Design review of a nanobody against riboflavin synthase

The target is riboflavin synthase: MFTGIVQTQATIFSVSDQGSFRHLVVKTEPQFLQNLAIGASIAINGCCLTVVEFSDTEVHFDVIDETLRLTNLGLLGEGDKVNLERSLKVGDEIGGHAVSGHIHCQGKVNKIDTSENNVAMWIELPEQYTPYLFAKGFIAVNGASLTVGQVEANCFSLHLIPETLRLTNLESTQVGDSLNIELDQQTITIVETVERVLAKRQ

The starting nanobody is: EVQLVESGGGLVQAGGSLRLSCAASGFTISRDIMGWYRQAPGKQRVVVASIDSDGDTLYPDSVKGRFTISRDNAKNTVYLQMNSLKPEDTAVYYCAKRRPGRAAYPHWGQGTQVTVSS

Folding the sequences together gives this model.
């Protein structure tokens, strides 16, 4: 379980294919790997991954083909920056919203409008996710907990403040990039329950 | 048309130095991740250096401290300074570019041979 408050940007140090999975080595500062254990969970660009090996500055993950296809993790190479968040401990603050680390889809950036004080980013999702987009709702984008701005069909806007841009890999995002999307679980549950009830009342 | 042209390879004695150049055309290197890779006979192509748009570099342990990647955005050129060369550095060296967050390298140079004699 995560909050969508990115703790650091880490660097992909090594990528190697092992036939049935891809081995990722992620390099970061020692403070983000303190008290880590084999089998712990870490969100990489919002995708919950299991630690298989680590050192003072490196953490290793094995990523199966389904995850590589579903997420932008299949697009990562040596030198790429990734958002990193460690899993919650009991008693931790929740600064964002409840984030599972299970990616629903990749969204495609179709427009970025930059002004002196703001970056407005428009993201297109597969059309089936349209019912889950609500203005002022929560969404996790590459593991960052964000507020949905405007919604137009299967597209939504983000209005990114300088702190978010500095802390996350969203600052380097360009039109055409794919971003990992996790929709709000409370929203999914409500929408699906209402649809199931309505289907029974026809 | 995107092109990457390496130069500066050749024969050098162990302990010597070479500077490889990668002239890019058809795109601007300032926004891409640029990398140097090498391939020894019968082995896979492996990264030896990369540099991103912020100037952050990455080196595997085998060359760290000996190799330096740099770029000159005005000349649209990437360099690899190779010092303290060893016979095991003998390989074809390739320049490559990719967009951040896109693992596939759609464009490679033709390669330049580096041979380090003992």
């Amino acid at each position: 379980m995560f909050t969508g408050i990115v703790q650091t940007q880490a660097t992909i140090f090594s990528v190697s294919d092992q036939g049935s999975f891809r081995h990722l080595v992620v390099k970061t500062e020692p403070q983000f790997l303190q008290n880590l254990a084999i089998g712990a969970s870490i969100a990489i660009n919002g995708c919950c991954l299991t630690v298989v090996e680590f050192s003072d500055t490196e953490v290793h993950f094995d990523v199966i083909d389904e995850t590589l296809r579903l997420t932008n993790l299949g697009l990562l190479g040596e030198g790429d920056k990734v958002n990193l968040e460690r899993s919650l401990k009991v008693g931790d603050e929740i600064g964002g919203h409840a984030v599972s680390g299970h990616i629903h889809c990749q969204g495609k950036v179709n427009k970025i409008d930059t002004s002196e004080n703001n970056v407005a980013m428009w993201i297109e999702l597969p059309e089936q996710y349209t019912p889950y987009l609500f203005a002022k709702g929560f969404i996790a984008v590459n593991g960052a907990s964000l507020t949905v701005g405007q919604v137009e069909a299967n597209c939504f806007s983000l209005h990114l403040i300088p702190e978010t841009l500095r802390l996350t890999n969203l600052e380097s995002t360009q039109v055409g990039d794919s971003l990992n999307i996790e929709l709000d679980q409370q929203t999914i549950t409500i929408v699906e329950t209402v649809e199931r009830v309505l289907a029974k009342r026809q | 048309e995107v092109q990457l042209v390496e130069s500066g390879g050749g024969l050098v004695q162990a302990g010597g130095s070479l500077r490889l150049s990668c002239a890019a055309s058809g795109f601007t290197i300032s926004r891409d991740i640029m990398g140097w890779y090498r391939q020894a006979p019968g082995k896979q192509r492996v990264v030896v250096a990369s540099i991103d748009s912020d100037g952050d570099t990455l080196y595997p342990d085998s060359v760290k401290g000996r190799f330096t990647i740099s770029r000159d955005n005005a000349k649209n050129t990437v360099y690899l300074q190779m010092n303290s060369l060893k016979p095991e550095d003998t390989a074809v060296y390739y320049c490559a570019k990719r967009r951040p967050g896109r693992a596939a390298y759609p464009h490679w140079g033709q390669g330049t041979q580096v041979t380090v004699s003992s």

All structures and binding outcomes described here are computed predictions, not measurements.

The first mutant puts tyrosine in place of the binder's Arg102 (numbering runs sequentially along each chain), a CDR3 residue that only grazes target Leu75. Predicted binding is stronger, and this becomes the working design. The tyrosine lies against target Leu75 and Asp177 and hydrogen-bonds to Ser178 and the backbones of Gly176 and Ser178. A rigid ring with a polar tip probably suits this mixed surface better than a flexible arginine.

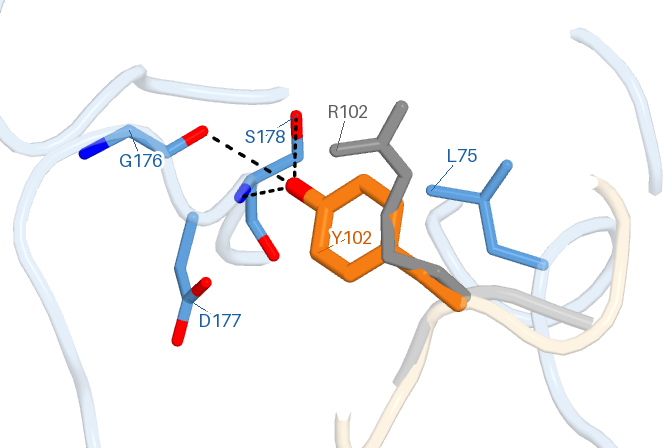
Tyrosine in place of Arg102 near target Leu75, Gly176, Asp177 and Ser178, with the old side chain gray, the new one orange and the target blue. Here and below, any dashes link polar atoms that lie close in one sampled model; a bond that most other predictions lack is treated as absent in the text.

Next comes tyrosine in place of neighboring Gly101, whose backbone hydrogen-bonds to target Asp80. The modelled interface deteriorates, so glycine stays. The new residue keeps that bond, contacts target Asn72, Leu75, Leu76 and Asp80, and hydrogen-bonds to Asn45, Asn169 and the Lys81 backbone. Binder Ile33 also gains contact with Asp80, but binder Tyr102 loses its hold on Leu75. The adjacent tyrosines may compete for room, offsetting the gains.

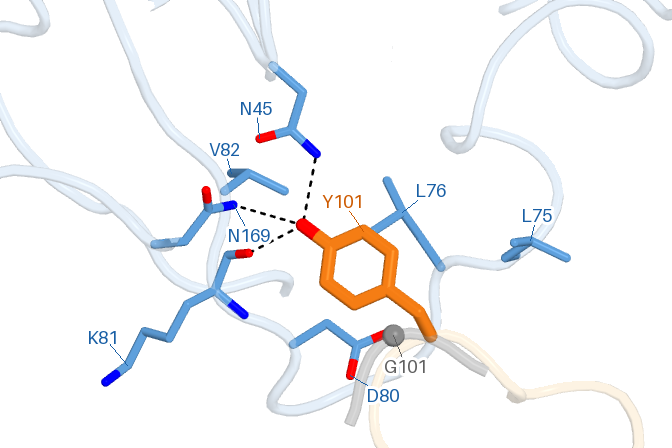
Tyrosine in place of Gly101, with target Asn45, Leu75, Leu76, Asp80 and Asn169.

Further along CDR3, phenylalanine goes in place of Ala104, which lightly brushes target Leu75. Predicted binding is weaker and alanine is retained. The model cannot place this mutant reliably, so its contacts offer no explanation.

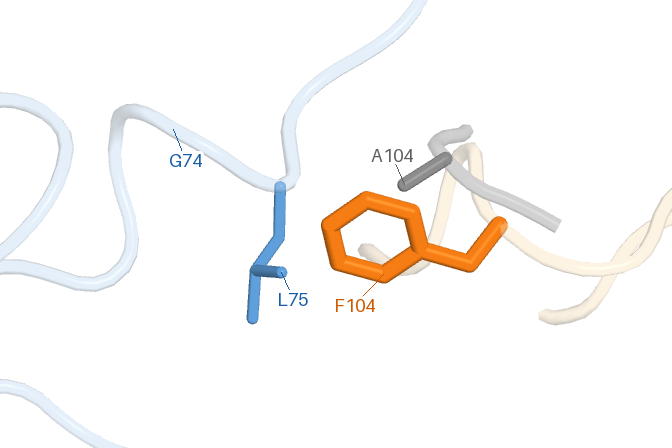
Phenylalanine in place of Ala104, beside target Gly74 and Leu75.

In CDR2, leucine goes in place of Ser50, which has only marginal contact with target Glu78 and Gly79. The modelled interface improves greatly, and Leu50 joins the working design. It rests against Glu78 in a target loop, where its larger nonpolar side chain plausibly covers the carbon portion of the glutamate that serine hardly reaches.

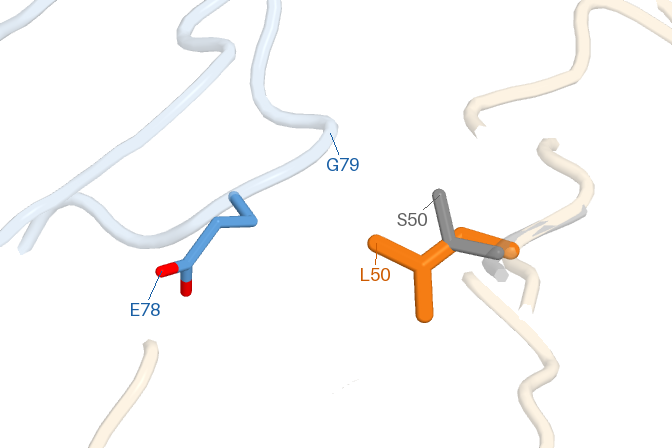
Leucine in place of Ser50, beside target Glu78 and Gly79.

Another CDR2 mutant has serine in place of Asp54, a residue just within reach of target Lys81. Predicted binding is essentially unchanged, and the mutation is set aside. Serine finds no lasting partner, binder Leu58 loses contact with target Glu78, and binder Tyr102 loses a hydrogen bond to target Ser178. The charge at position 54 appears to contribute little.

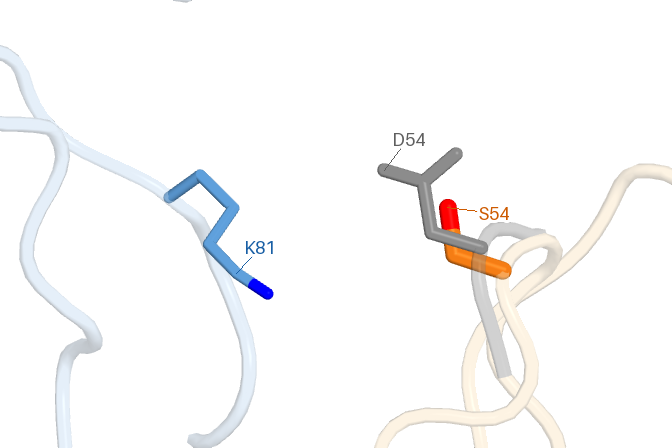
Serine in place of Asp54, with target Lys81.

The following mutant combines serine in place of Asp54, tyrosine in place of Gly101 and glutamine in place of Tyr102. Beforehand, Asp54 skims target Lys81, Gly101 bonds to Asp80, and Tyr102 engages Leu75 and the stretch from Gly176 to Ser178. Predicted binding is stronger, and all three mutations are carried forward.

Tyr101 again settles among target Asn72, Leu75, Leu76 and Asp80, keeping the backbone bond and adding hydrogen bonds to Asn45, Asn169 and the Lys81 backbone. Gln102 only brushes target Leu75, Ser54 has no steady partner, and binder Leu58 leaves target Glu78. Removing the neighboring ring may be what lets Tyr101 pay off. However, Leu50 has also arrived since the earlier Tyr101 mutant, and no single mutation can take the credit.

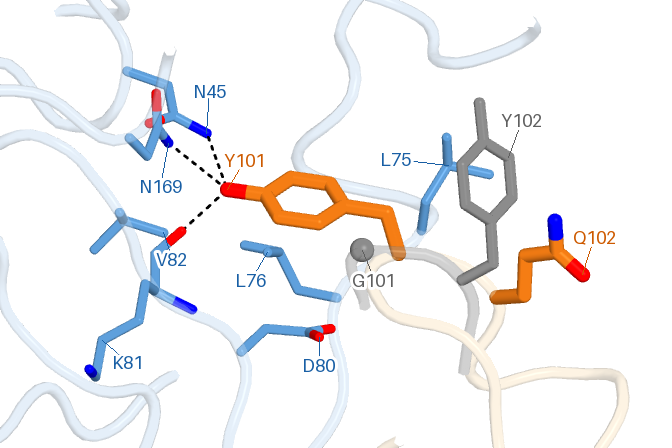
Tyrosine in place of Gly101 and glutamine in place of Tyr102, with target Asn45, Leu75, Asp80 and Asn169.

Valine in place of Leu58, glycine in place of Pro100 and phenylalanine in place of Tyr101 then arrive together. Leu58 in CDR2 leans on target Phe13, Pro100 grazes Asp80, and Tyr101 holds the network just described. The modelled interface deteriorates sharply, and none is kept. With no dependable pose, the cause is uncertain: shorter reach toward Phe13, a looser CDR3 and the missing tyrosine hydroxyl could each contribute.

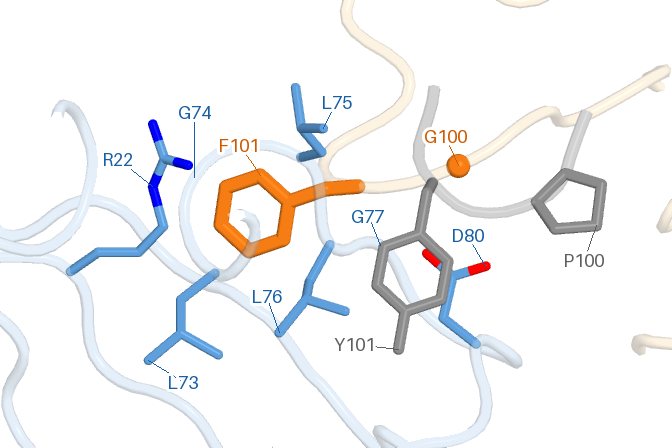
Phenylalanine in place of Tyr101 and glycine in place of Pro100, overlaid on the working design's pose near target Leu75, Leu76 and Asp80.

Tryptophan in place of Asp56 changes a CDR2 residue that forms a salt bridge with Lys81 on a target strand. Predicted binding is much weaker, so aspartate remains. The indole lies against target Thr11 and Gly79, which apparently cannot make up for the lost charge pair.

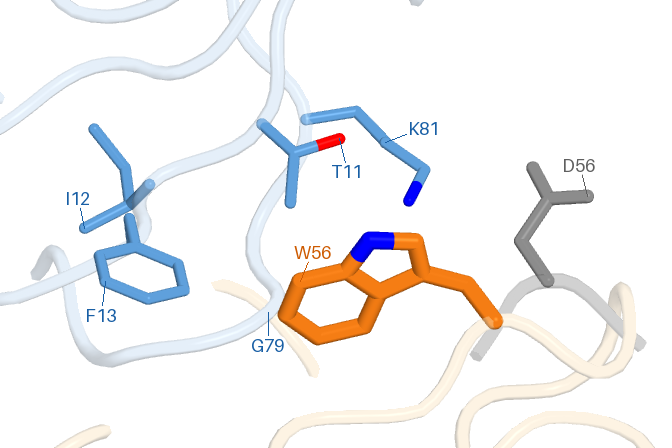
Tryptophan in place of Asp56, with target Thr11, Gly79 and Lys81.

The next mutant carries histidine in place of Arg31, tyrosine in place of Arg98 and asparagine in place of Pro100. Arg31 in CDR1 and Pro100 make glancing contact with target Gln174 and Asp80, respectively. Arg98 in CDR3 lies along target Gly77, hydrogen-bonds to the Glu78 backbone and forms a salt bridge with Asp80. The result is far weaker predicted binding, and the working design stands. No trustworthy pose emerges. Losing Arg98 is a plausible cause, though this combination cannot establish it.

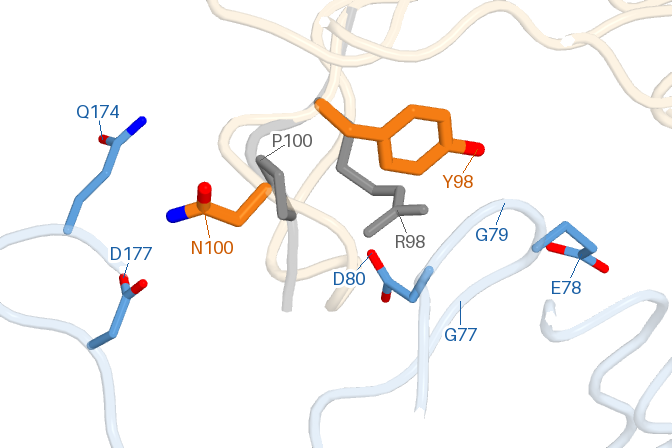
Tyrosine in place of Arg98 and asparagine in place of Pro100, overlaid on the working design's pose near target Gly77, Glu78 and Asp80.

With tyrosine in place of Asp56, the salt-bridge partner of target Lys81, the modelled interface deteriorates and the mutation is dropped. The ring contacts target Thr11 and Lys81 but offers no negative charge. Staying in touch with the lysine may explain why it costs less than tryptophan.

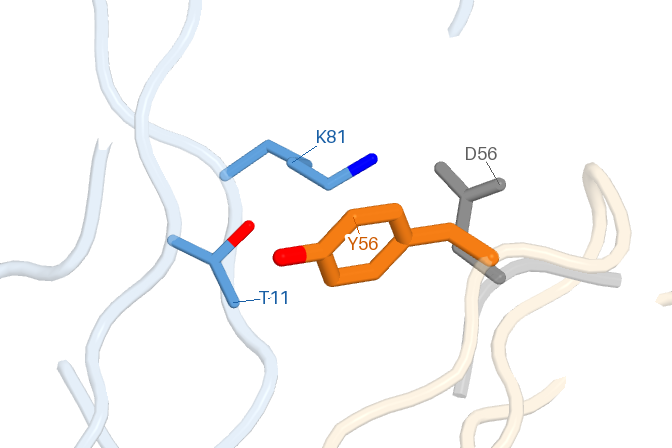
Tyrosine in place of Asp56, beside target Thr11 and Lys81.

Glutamine then goes in place of Leu50, which rests against target Glu78. Predicted binding is much weaker, and leucine stays. Glutamine hydrogen-bonds to the Glu78 backbone and binder Leu58 regains contact with that residue, while binder Ile33 parts from target Asp80. Together with the serine comparison, this suggests that nonpolar contact matters more here than a hydrogen bond, which must compete with water.

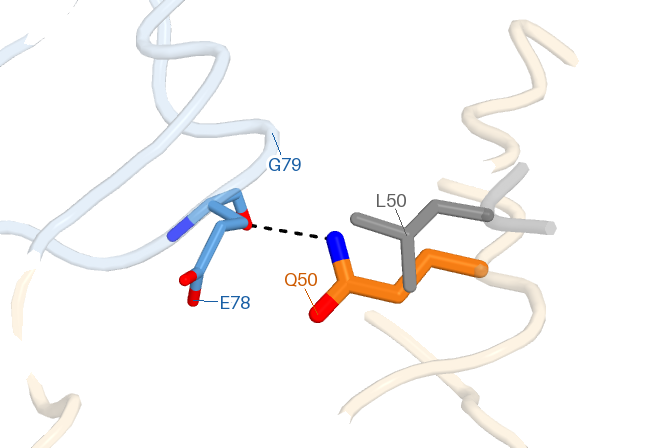
Glutamine in place of Leu50, beside target Glu78 and Gly79.

Histidine in place of Arg31, which skims target Gln174, is now tried alone. Predicted binding holds about level, and the working design keeps arginine. Histidine makes no persistent contact, and binder Ile33 loses touch with target Asp80. Position 31 seems peripheral, which points to the CDR3 mutations as the trouble in the earlier combination.

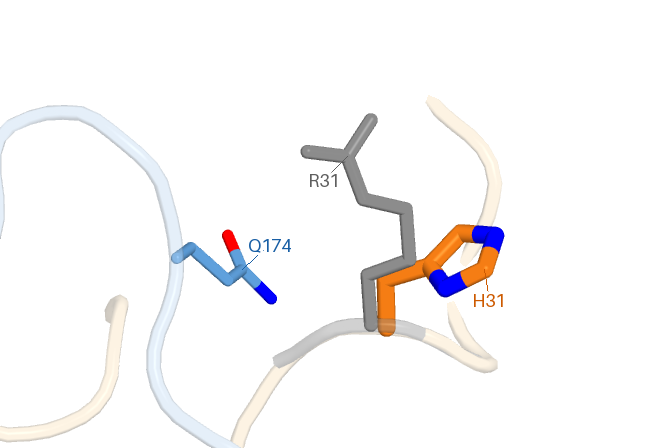
Histidine in place of Arg31, with target Gln174.

Another mutant puts isoleucine in place of Tyr101, whose ring sits by target Leu75 and Leu76 and whose hydrogen bonds reach Asn45 and Asn169. The modelled interface deteriorates severely, and tyrosine is retained. Isoleucine contacts only Asn169. Binder Gln102 picks up target Asp177 and the Ser178 backbone, but binder Ala103 loses its backbone bond to Leu75 and Ile33 its contact with Asp80. The loop appears to shift without the tyrosine to anchor it.

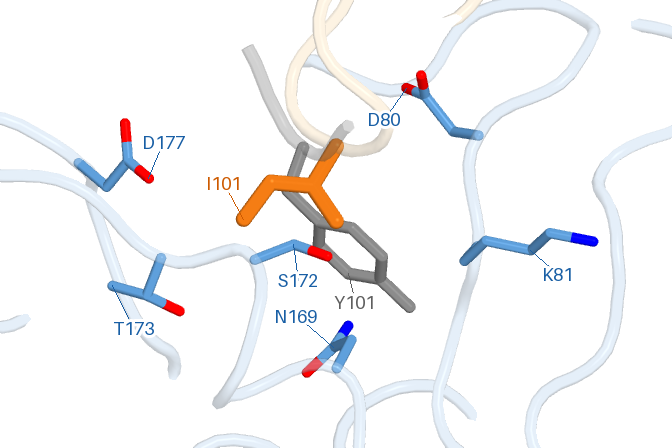
Isoleucine in place of Tyr101, with the working design overlaid on the mutant's pose near target Asp80, Lys81 and Asn169.

Leucine in place of Arg98 alters the residue that spans target Gly77, Glu78 and Asp80. Predicted binding is far weaker, so arginine stays. The model finds no reliable arrangement for the complex, probably because leucine can supply neither the salt bridge nor the side-chain hydrogen bond.

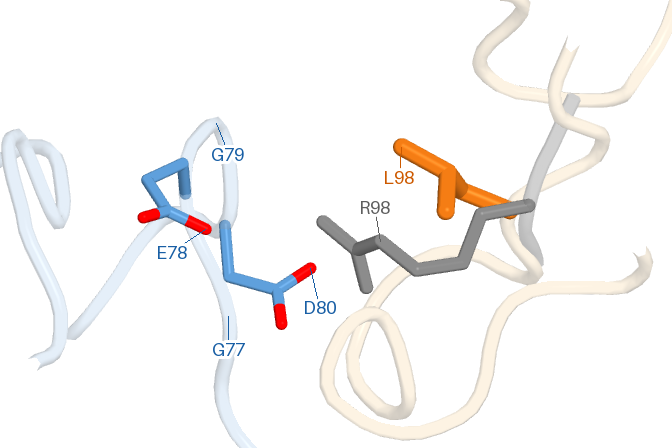
Leucine in place of Arg98, with target Gly77, Glu78, Gly79 and Asp80.

Valine in place of Tyr101 revisits the site lined by target Asn45, Asn72, Leu75, Leu76, Asp80 and Asn169. The modelled interface deteriorates greatly, and the mutation is discarded. Of this position's contacts, only the backbone bond to Asp80 survives, and binder Ile33 loses contact with that aspartate. Valine is presumably too short to fill the site, and it has no polar tip.

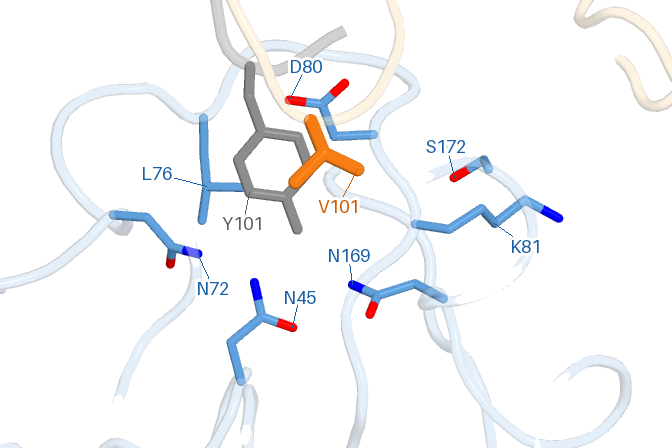
Valine in place of Tyr101, with target Asn45, Asn72, Leu76, Asp80 and Asn169.

A further mutant joins tyrosine in place of Leu50, leucine in place of Arg98 and tryptophan in place of Tyr101. Between them, the old residues hold much of the target from Leu75 to Lys81, along with the nearby asparagines. Predicted binding is much weaker, and nothing is carried forward. The pose is too uncertain to interpret. Since Leu98 alone is enough for a large loss, the two aromatic mutations cannot be judged separately.

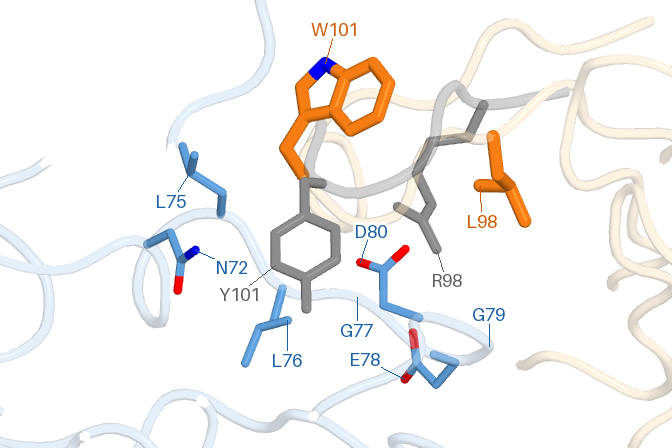
Tryptophan in place of Tyr101 and leucine in place of Arg98, overlaid on the working design's pose near target Asn72, Leu75, Glu78 and Asp80.

The best design overall differs from the start by Leu50, Ser54, Tyr101 and Gln102. Its interface is modelled with confidence, and its predicted binding is far stronger than that of the starting nanobody.

Its sequence is: EVQLVESGGGLVQAGGSLRLSCAASGFTISRDIMGWYRQAPGKQRVVVALIDSSGDTLYPDSVKGRFTISRDNAKNTVYLQMNSLKPEDTAVYYCAKRRPYQAAYPHWGQGTQVTVSS

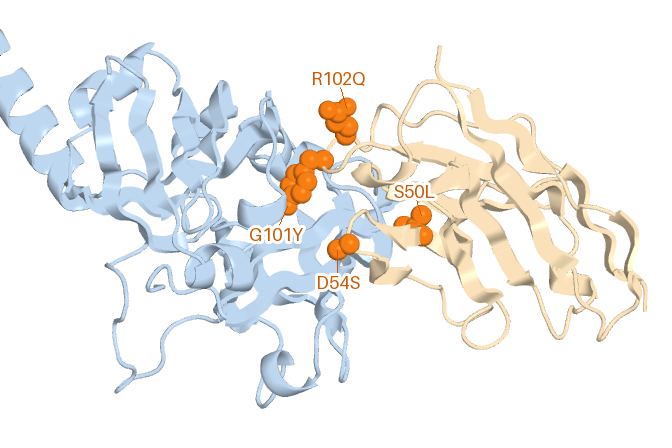
The whole final complex, with the target pale blue, the binder pale orange and the side chains that differ from the start as orange spheres.

The predictions favor a binder that grips the target segment from Leu75 to Lys81 with both CDR3 and CDR2. In CDR3, they call for arginine at 98 to pair with target Asp80, and tyrosine at 101 to lie against Leu75 and Leu76 while reaching Asn45 and Asn169. In CDR2, they prefer nonpolar leucine at 50 against target Glu78 and acidic aspartate at 56 opposite Lys81. Binder Ile33, Asp52, Leu58 and Ala103 add contacts with target Asp80, Lys81, Phe13 and Leu75, respectively, though none is tested alone. Binder positions 31 and 54 tolerate the substitutions tried.

The same predictions argue against aromatic residues at binder position 56, serine or glutamine at 50, leucine at 98, isoleucine or valine at 101, and phenylalanine at 104. They also caution against tyrosines side by side at 101 and 102: Tyr101 is favored in the design that has glutamine beside it, so the two positions are best chosen together.